# Mutating a minibinder against a DUF6916 protein

The target was a DUF6916 domain-containing protein from a Saprospiraceae bacterium.

Target sequence: MNHQIVMDYEYFNALLEHDLIIEFATGHEHAARLVEVTKLPDVPGQKRVPFSLLFLTDLRDQYFEQGIFTIKNEDEDMSIFLVPVGFDPKTGGVLYQAIFN

Starting binder sequence: MEPKNKRFEILKRIYERRVEYLETLVRSRRGEIVSDDIVFSEAYIEAAIIVFEEHEEELYKLINEDSDLTDDQKKELKKIYDKMKDLLKELQ

Backbone model:
Amino acid sequence: MNHQIVMDYEYFNALLEHDLIIEFATGHEHAARLVEVTKLPDVPGQKRVPFSLLFLTDLRDQYFEQGIFTIKNEDEDMSIFLVPVGFDPKTGGVLYQAIFN
Amino acid sequence: MEPKNKRFEILKRIYERRVEYLETLVRSRRGEIVSDDIVFSEAYIEAAIIVFEEHEEELYKLINEDSDLTDDQKKELKKIYDKMKDLLKELQ
């Protein structure tokens, strides 16, 4: 039952609807809002509850290929594997998904 | 290029890369080493299947309602999305 202290469901759920920064590459920092934090069904043998994140970015006429990117929450930097999944229909921003298992 | 065409091209590339992503998960489930930096565990793959069915299918349905896409563009995106669905079935 021991969770990683920084990157569990409770940590990200507290950041729901907050604005963060994603550094996709050197010199390419973009605003992103954490718009969904979703618990997933338990998988036997897992140490933590799996969950997914959805980030709404300010990207509209460009996107970055999937990869491990730095997400900046004020003083905290996190490396997260993000995959682009489409456009948000309301704002037109590119959506990025992360999965934690 | 018109803004509508640029957004279609980006969405098409995202979908094409999503096909590659799913192909990578299939290869990983078969035991292939698919990346030096990323390991796709069985638990990750199961979570990805669930997230796809709950999230990306909903986003895809909105494409059919998008007035900024032509019928031909929607047909092209559907072909790619159908390939994603075929790969998802292979994962299950």

All structures here were modelled, and every effect on binding is a prediction drawn from them, not a measurement.

## Trial 1: E46Q

E46Q, in the binder's second helix, was predicted to be strongly deleterious. Neither the glutamate nor the glutamine held a steady contact with the target, although binder R7, over in the first helix, lost its hydrogen bond to the backbone of target G92. The mutation removed a negative charge while keeping nearly the same shape, but the contacts did not explain so large a penalty.

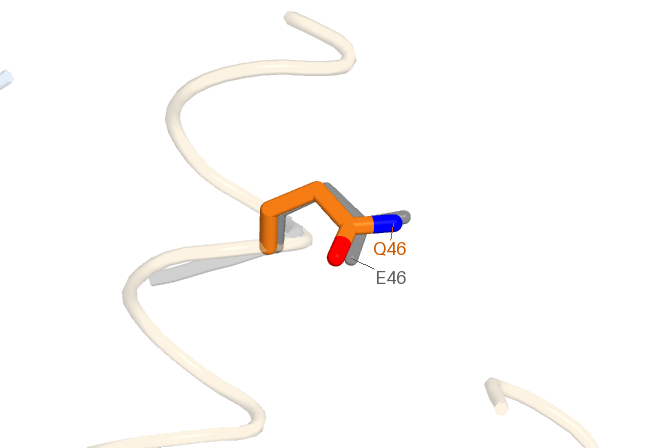
Binder E46Q, with the old side chain in gray and the new in orange; target residues, blue in the close-ups, are too distant to appear here. In every panel, a dashed line is a polar contact in that particular model; a bond that most other predictions lack is treated as absent in the text.

## Trial 2: A47L

With A47L, one position along, the modelled interface deteriorated sharply. The alanine had only grazed target L40 and I99, whereas the leucine lay against both and reached V43, P50 and N101 as well. Binder H55 gained a hydrogen bond to target Q97, while binder A43 came away from target N101. Leucine suited these mostly nonpolar neighbours chemically, so the trouble was probably its size: it may have wedged the helix out of a close fit.

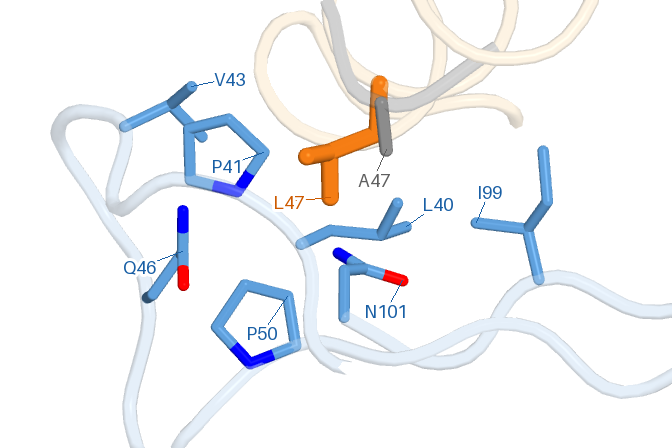
Binder A47L among target L40, P41, V43, Q46, P50, I99 and N101.

## Trial 3: D37T

D37T, in the loop between the binder's first two helices, was predicted to be neutral. The aspartate had brushed target I68, and the threonine made no lasting contact. Neither that glancing touch nor the negative charge seemed to matter much, and the starting design remained the incumbent.

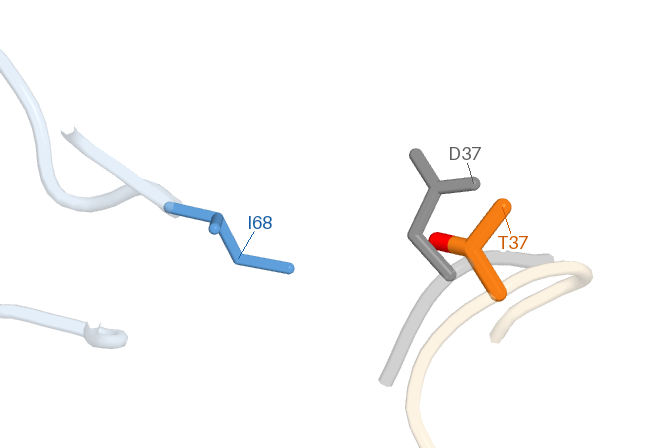
Binder D37T beside target I68.

## Trial 4: A48V

A48V, in the second helix, was predicted to destabilize the complex severely. Valine, like the alanine before it, made only marginal contact with target I99. The losses came elsewhere: binder I38 and F40 left target I68 and F81, respectively, and binder R7 lost its hydrogen bond to target G92. A plausible reading is that the larger, β-branched side chain disturbed the binder's own packing and shifted the preceding loop off the target's strands.

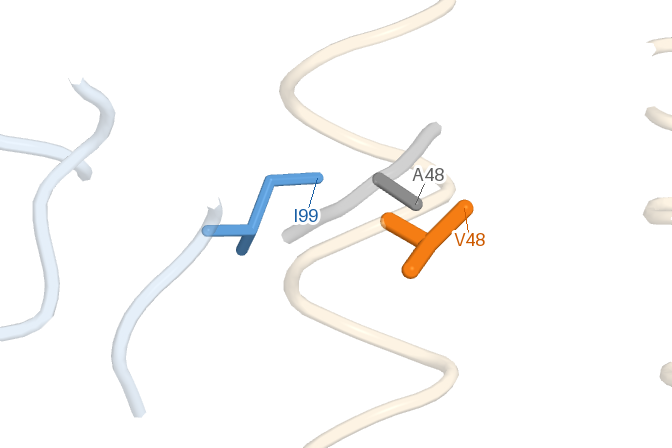
Binder A48V next to target I99.

## Trial 5: Y44T

The Y44T variant underperformed the incumbent by a wide margin in silico. The tyrosine, early in the second helix, had rested on target I99, a hydrophobic strand residue. With threonine the binder could not be placed reliably on the target, so there were no new contacts to interpret. Losing the ring's broad surface was one likely cause, and adding polarity close to the backbone was another.

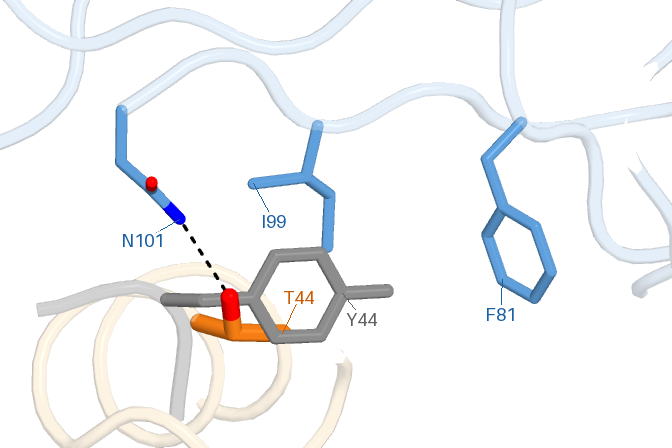
Binder Y44T with target F81, I99 and N101.

## Trial 6: Y44V

Y44V was also predicted to be highly damaging, and again no dependable binding mode emerged. Valine is about the shape of threonine but entirely nonpolar, so polarity alone could not account for both results. Both residues are short and β-branched, which suggests that position 44 needed the tyrosine's reach toward target I99, a residue better suited to a helix, or both.

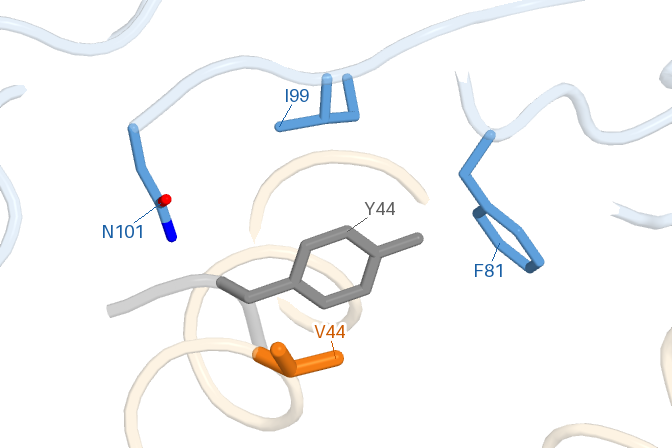
Binder Y44V with target F81, I99 and N101.

## Trial 7: R7L

In the first helix, R7L was predicted to be severely deleterious. The arginine had lain against target F87 and donated a hydrogen bond to the backbone of target G92, whereas the leucine variant had no well-defined position on the target. Leucine can pack on an aromatic ring, but it lacks arginine's length and its charged, hydrogen-bonding tip, and this site probably relied on some of those features.

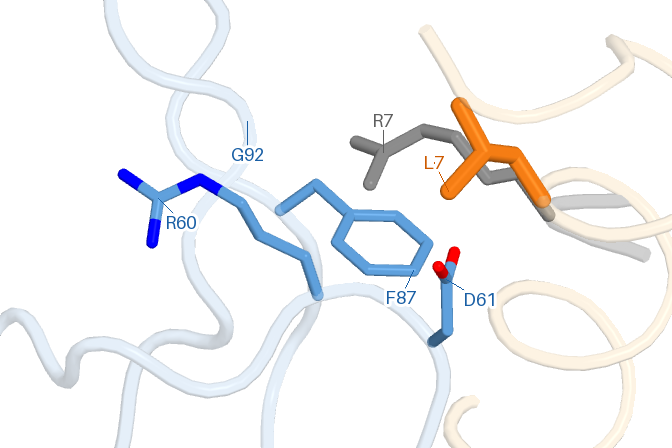
Binder R7L, superimposed on the earlier design's pose, with target R60, D61, F87 and G92.

## Trial 8: R17D

R17D, further along the first helix, outperformed the incumbent in silico and replaced it. The arginine had packed against target E65 and formed a salt bridge with it. The aspartate instead packed on target Y63 and hydrogen-bonded to it, at the price of putting a like charge near E65. Evidently the salt bridge was dispensable, as exposed ones often are, and a short polar side chain may have fitted this target loop better.

Binder R7 lost its hydrogen bond to target G92 here too, so that loss by itself was an unlikely explanation for the earlier penalties.

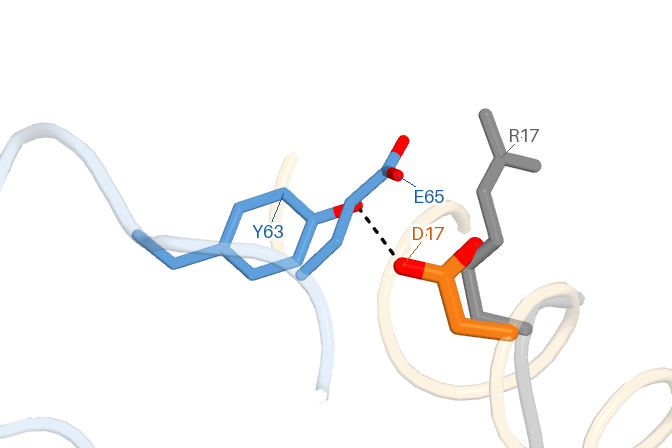
Binder R17D with target Y63 and E65.

## Trial 9: R13E

Added to the R17D design, R13E was predicted to be tolerated, with no clear gain, and was not retained. Glutamate packed on target Y63 as arginine had, presumably through its methylene groups. A turn away, binder D17 left Y63, settled against target E65 and formed hydrogen bonds with target Q66 that involved each residue's backbone, while binder Y21 lost contact with Q66. The sign of the charge at position 13 appeared to matter little.

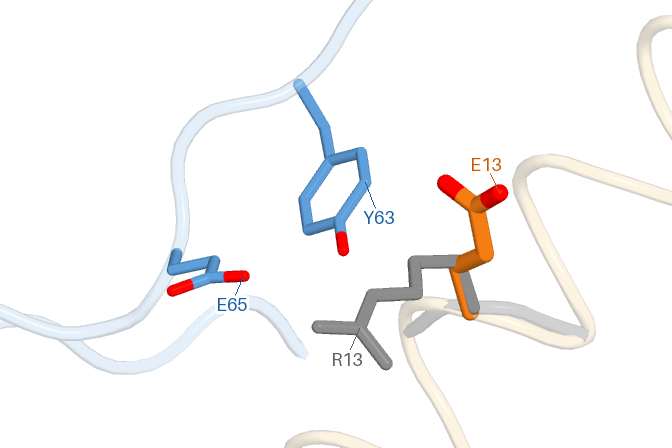
Binder R13E with target Y63 and E65.

## Trial 10: K6Y, R7M and A47I

Together, K6Y and R7M in the first helix and A47I in the second made the modelled interface deteriorate drastically. In the incumbent, binder K6 had touched target D61, R7 had packed on target F87, and A47 had skimmed target L40 and I99. The triple mutant gave no trustworthy docked arrangement. Replacing R7 and enlarging A47 had each been costly before, which made them suspects, but this trial could not apportion the blame.

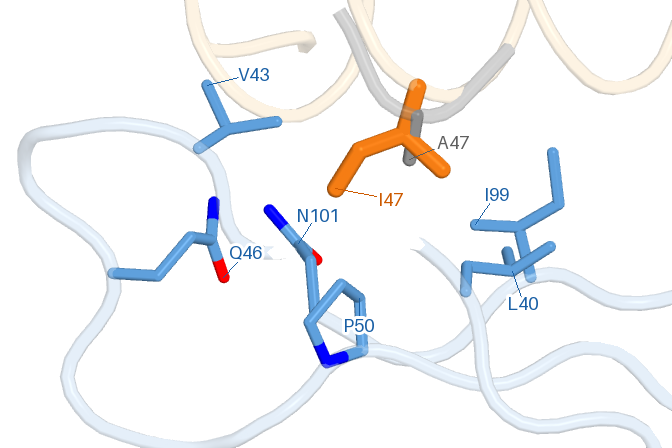
Binder A47I, one of the three mutations, with target L40, V43, Q46, P50, I99 and N101.

## Trial 11: D17F

D17F was predicted to destabilize the complex greatly. The phenylalanine packed on target Y63 and E65 and removed the like-charge pairing, but it gave up the aspartate's hydrogen bond to Y63. Since aspartate had now ranked above both arginine and phenylalanine, this polar stretch of the target seemed to prefer a compact hydrogen-bonding partner to a large side chain, even one that avoided the repulsion.

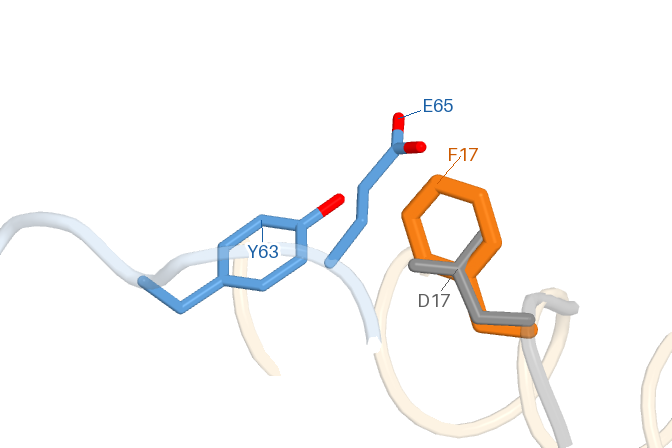
Binder D17F with target Y63 and E65.

## Trial 12: F40M

In the binder's loop, F40M underperformed badly in silico. Methionine still reached target F81, as the phenylalanine had, but binder I38 lost target I68, and binder A43 moved from target N101 to Q46. A rigid ring may have been needed both to meet the aromatic F81 and to hold the loop in shape, something a flexible chain would do less well.

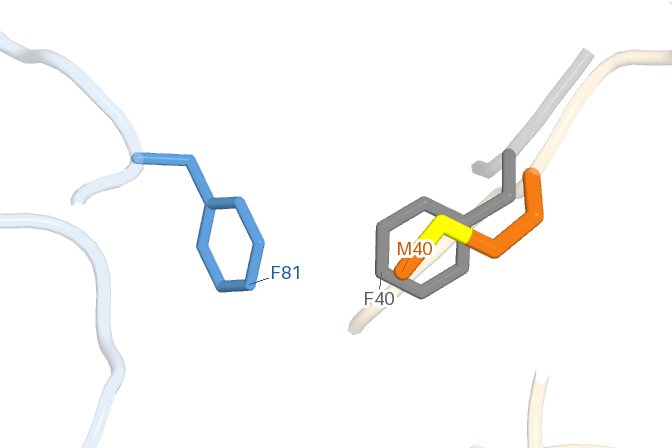
Binder F40M against target F81.

## Trial 13: K6R

K6R, near the start of the first helix, left the predicted binding essentially unchanged, and the lysine stayed. Both side chains packed against target D61. Each offered a long, positively charged chain beside an acidic loop residue, and the guanidinium group brought no apparent advantage.

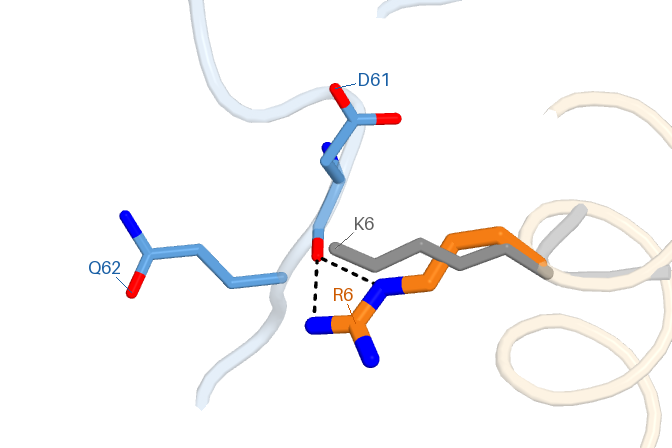
Binder K6R with target D61 and Q62.

## Trial 14: R13L

R13L was predicted to be advantageous and joined R17D in the incumbent. Leucine kept the arginine's packing on target Y63. Binder D17 again traded Y63 for contact with target E65 and hydrogen bonds with target Q66, and binder Y21 again let go of Q66. Because R13E had produced the same rearrangement without a gain, the benefit more likely came from leucine itself, a good helix former with a nonpolar surface to lay against the tyrosine ring.

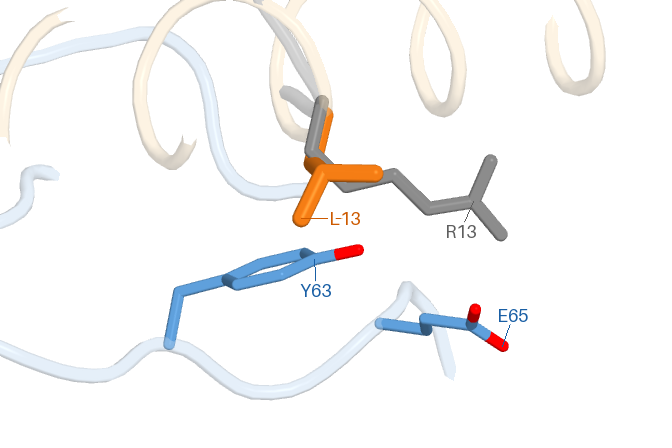
Binder R13L with target Y63 and E65.

## Trial 15: R18L, E20K and Y21F

When R18L, E20K and Y21F were introduced together in the first helix, the modelled interface improved, and all three were carried forward. Binder L18 packed on target V85, and F21 on target F81 and V83, just as their predecessors had in the incumbent. K20 remained peripheral, lightly touching target E65 in addition to the Q66 that the glutamate had brushed. Elsewhere, binder F52 gained packing on target V83 and V85, binder I14 exchanged target G86 for F87, and binder L62 lost target P89.

Removing a charge and a hydroxyl from over these hydrophobic strands may have let the surfaces close more snugly, and lysine may have complemented the acidic E65. None of the three was tested alone, so the credit belonged to the set.

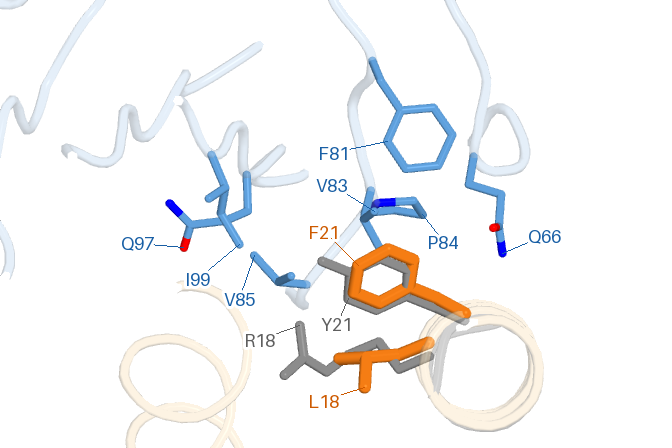
Binder Y21F and R18L with target Q66, F81, V83, P84, V85, Q97 and I99.

## Trial 16: L87A

L87A, in the binder's third helix, was predicted to be neutral and was not adopted. Neither leucine nor alanine had a persistent contact with the target, and the modelled complex seemed indifferent to the lost bulk.

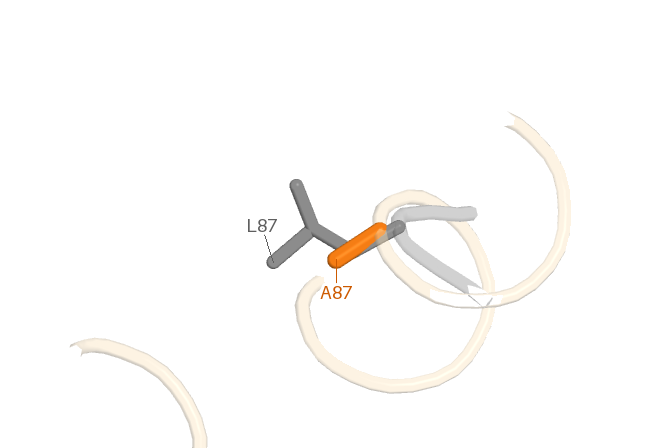
Binder L87A, with no target residue near enough to be shown.

## The best design and what the target wants

The best design came from trial 15 and carried R13L, R17D, R18L, E20K and Y21F. It far outperformed the starting design in silico, and its interface was modelled with confidence.

Final binder sequence: MEPKNKRFEILKLIYEDLVKFLETLVRSRRGEIVSDDIVFSEAYIEAAIIVFEEHEEELYKLINEDSDLTDDQKKELKKIYDKMKDLLKELQ

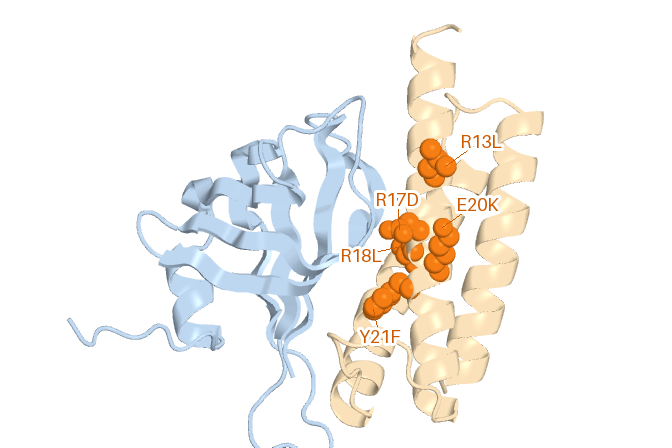
The final complex, with the target in pale blue, the binder in pale orange and the side chains that differ from the start as orange spheres.

The predictions favored nonpolar cover for the target's strands. Binder I10, L11 and I14 gathered on target F87; L18, F21 and F52 covered the stretch of F81, V83 and V85; I38 and F40 met F81 from the loop; and Y44, V51 and F52 lay on I99. Of these, positions 40 and 44 were probed singly, and both did best with their original aromatic rings.

Around that core, the models favored leucine at binder position 13 against target Y63, and a short polar aspartate at 17, which ended up hydrogen-bonded to target Q66 despite the nearby E65. They also favored keeping R7, which in the final model packed on target F87 and hydrogen-bonded to the backbones of target R60 and G92. Binder S41 and H55 added hydrogen bonds to target N101 and Q97, respectively, while positions 6, 37 and 87 accepted the single substitutions tried.

The changes to avoid, on these predictions, were enlarging binder A47 or A48, giving up the rings at 40 and 44, placing a bulky aromatic at 17, and replacing R7 with a nonpolar residue. Binder E46, which finally packed on target V43, was also best left charged, although the reason remained unclear.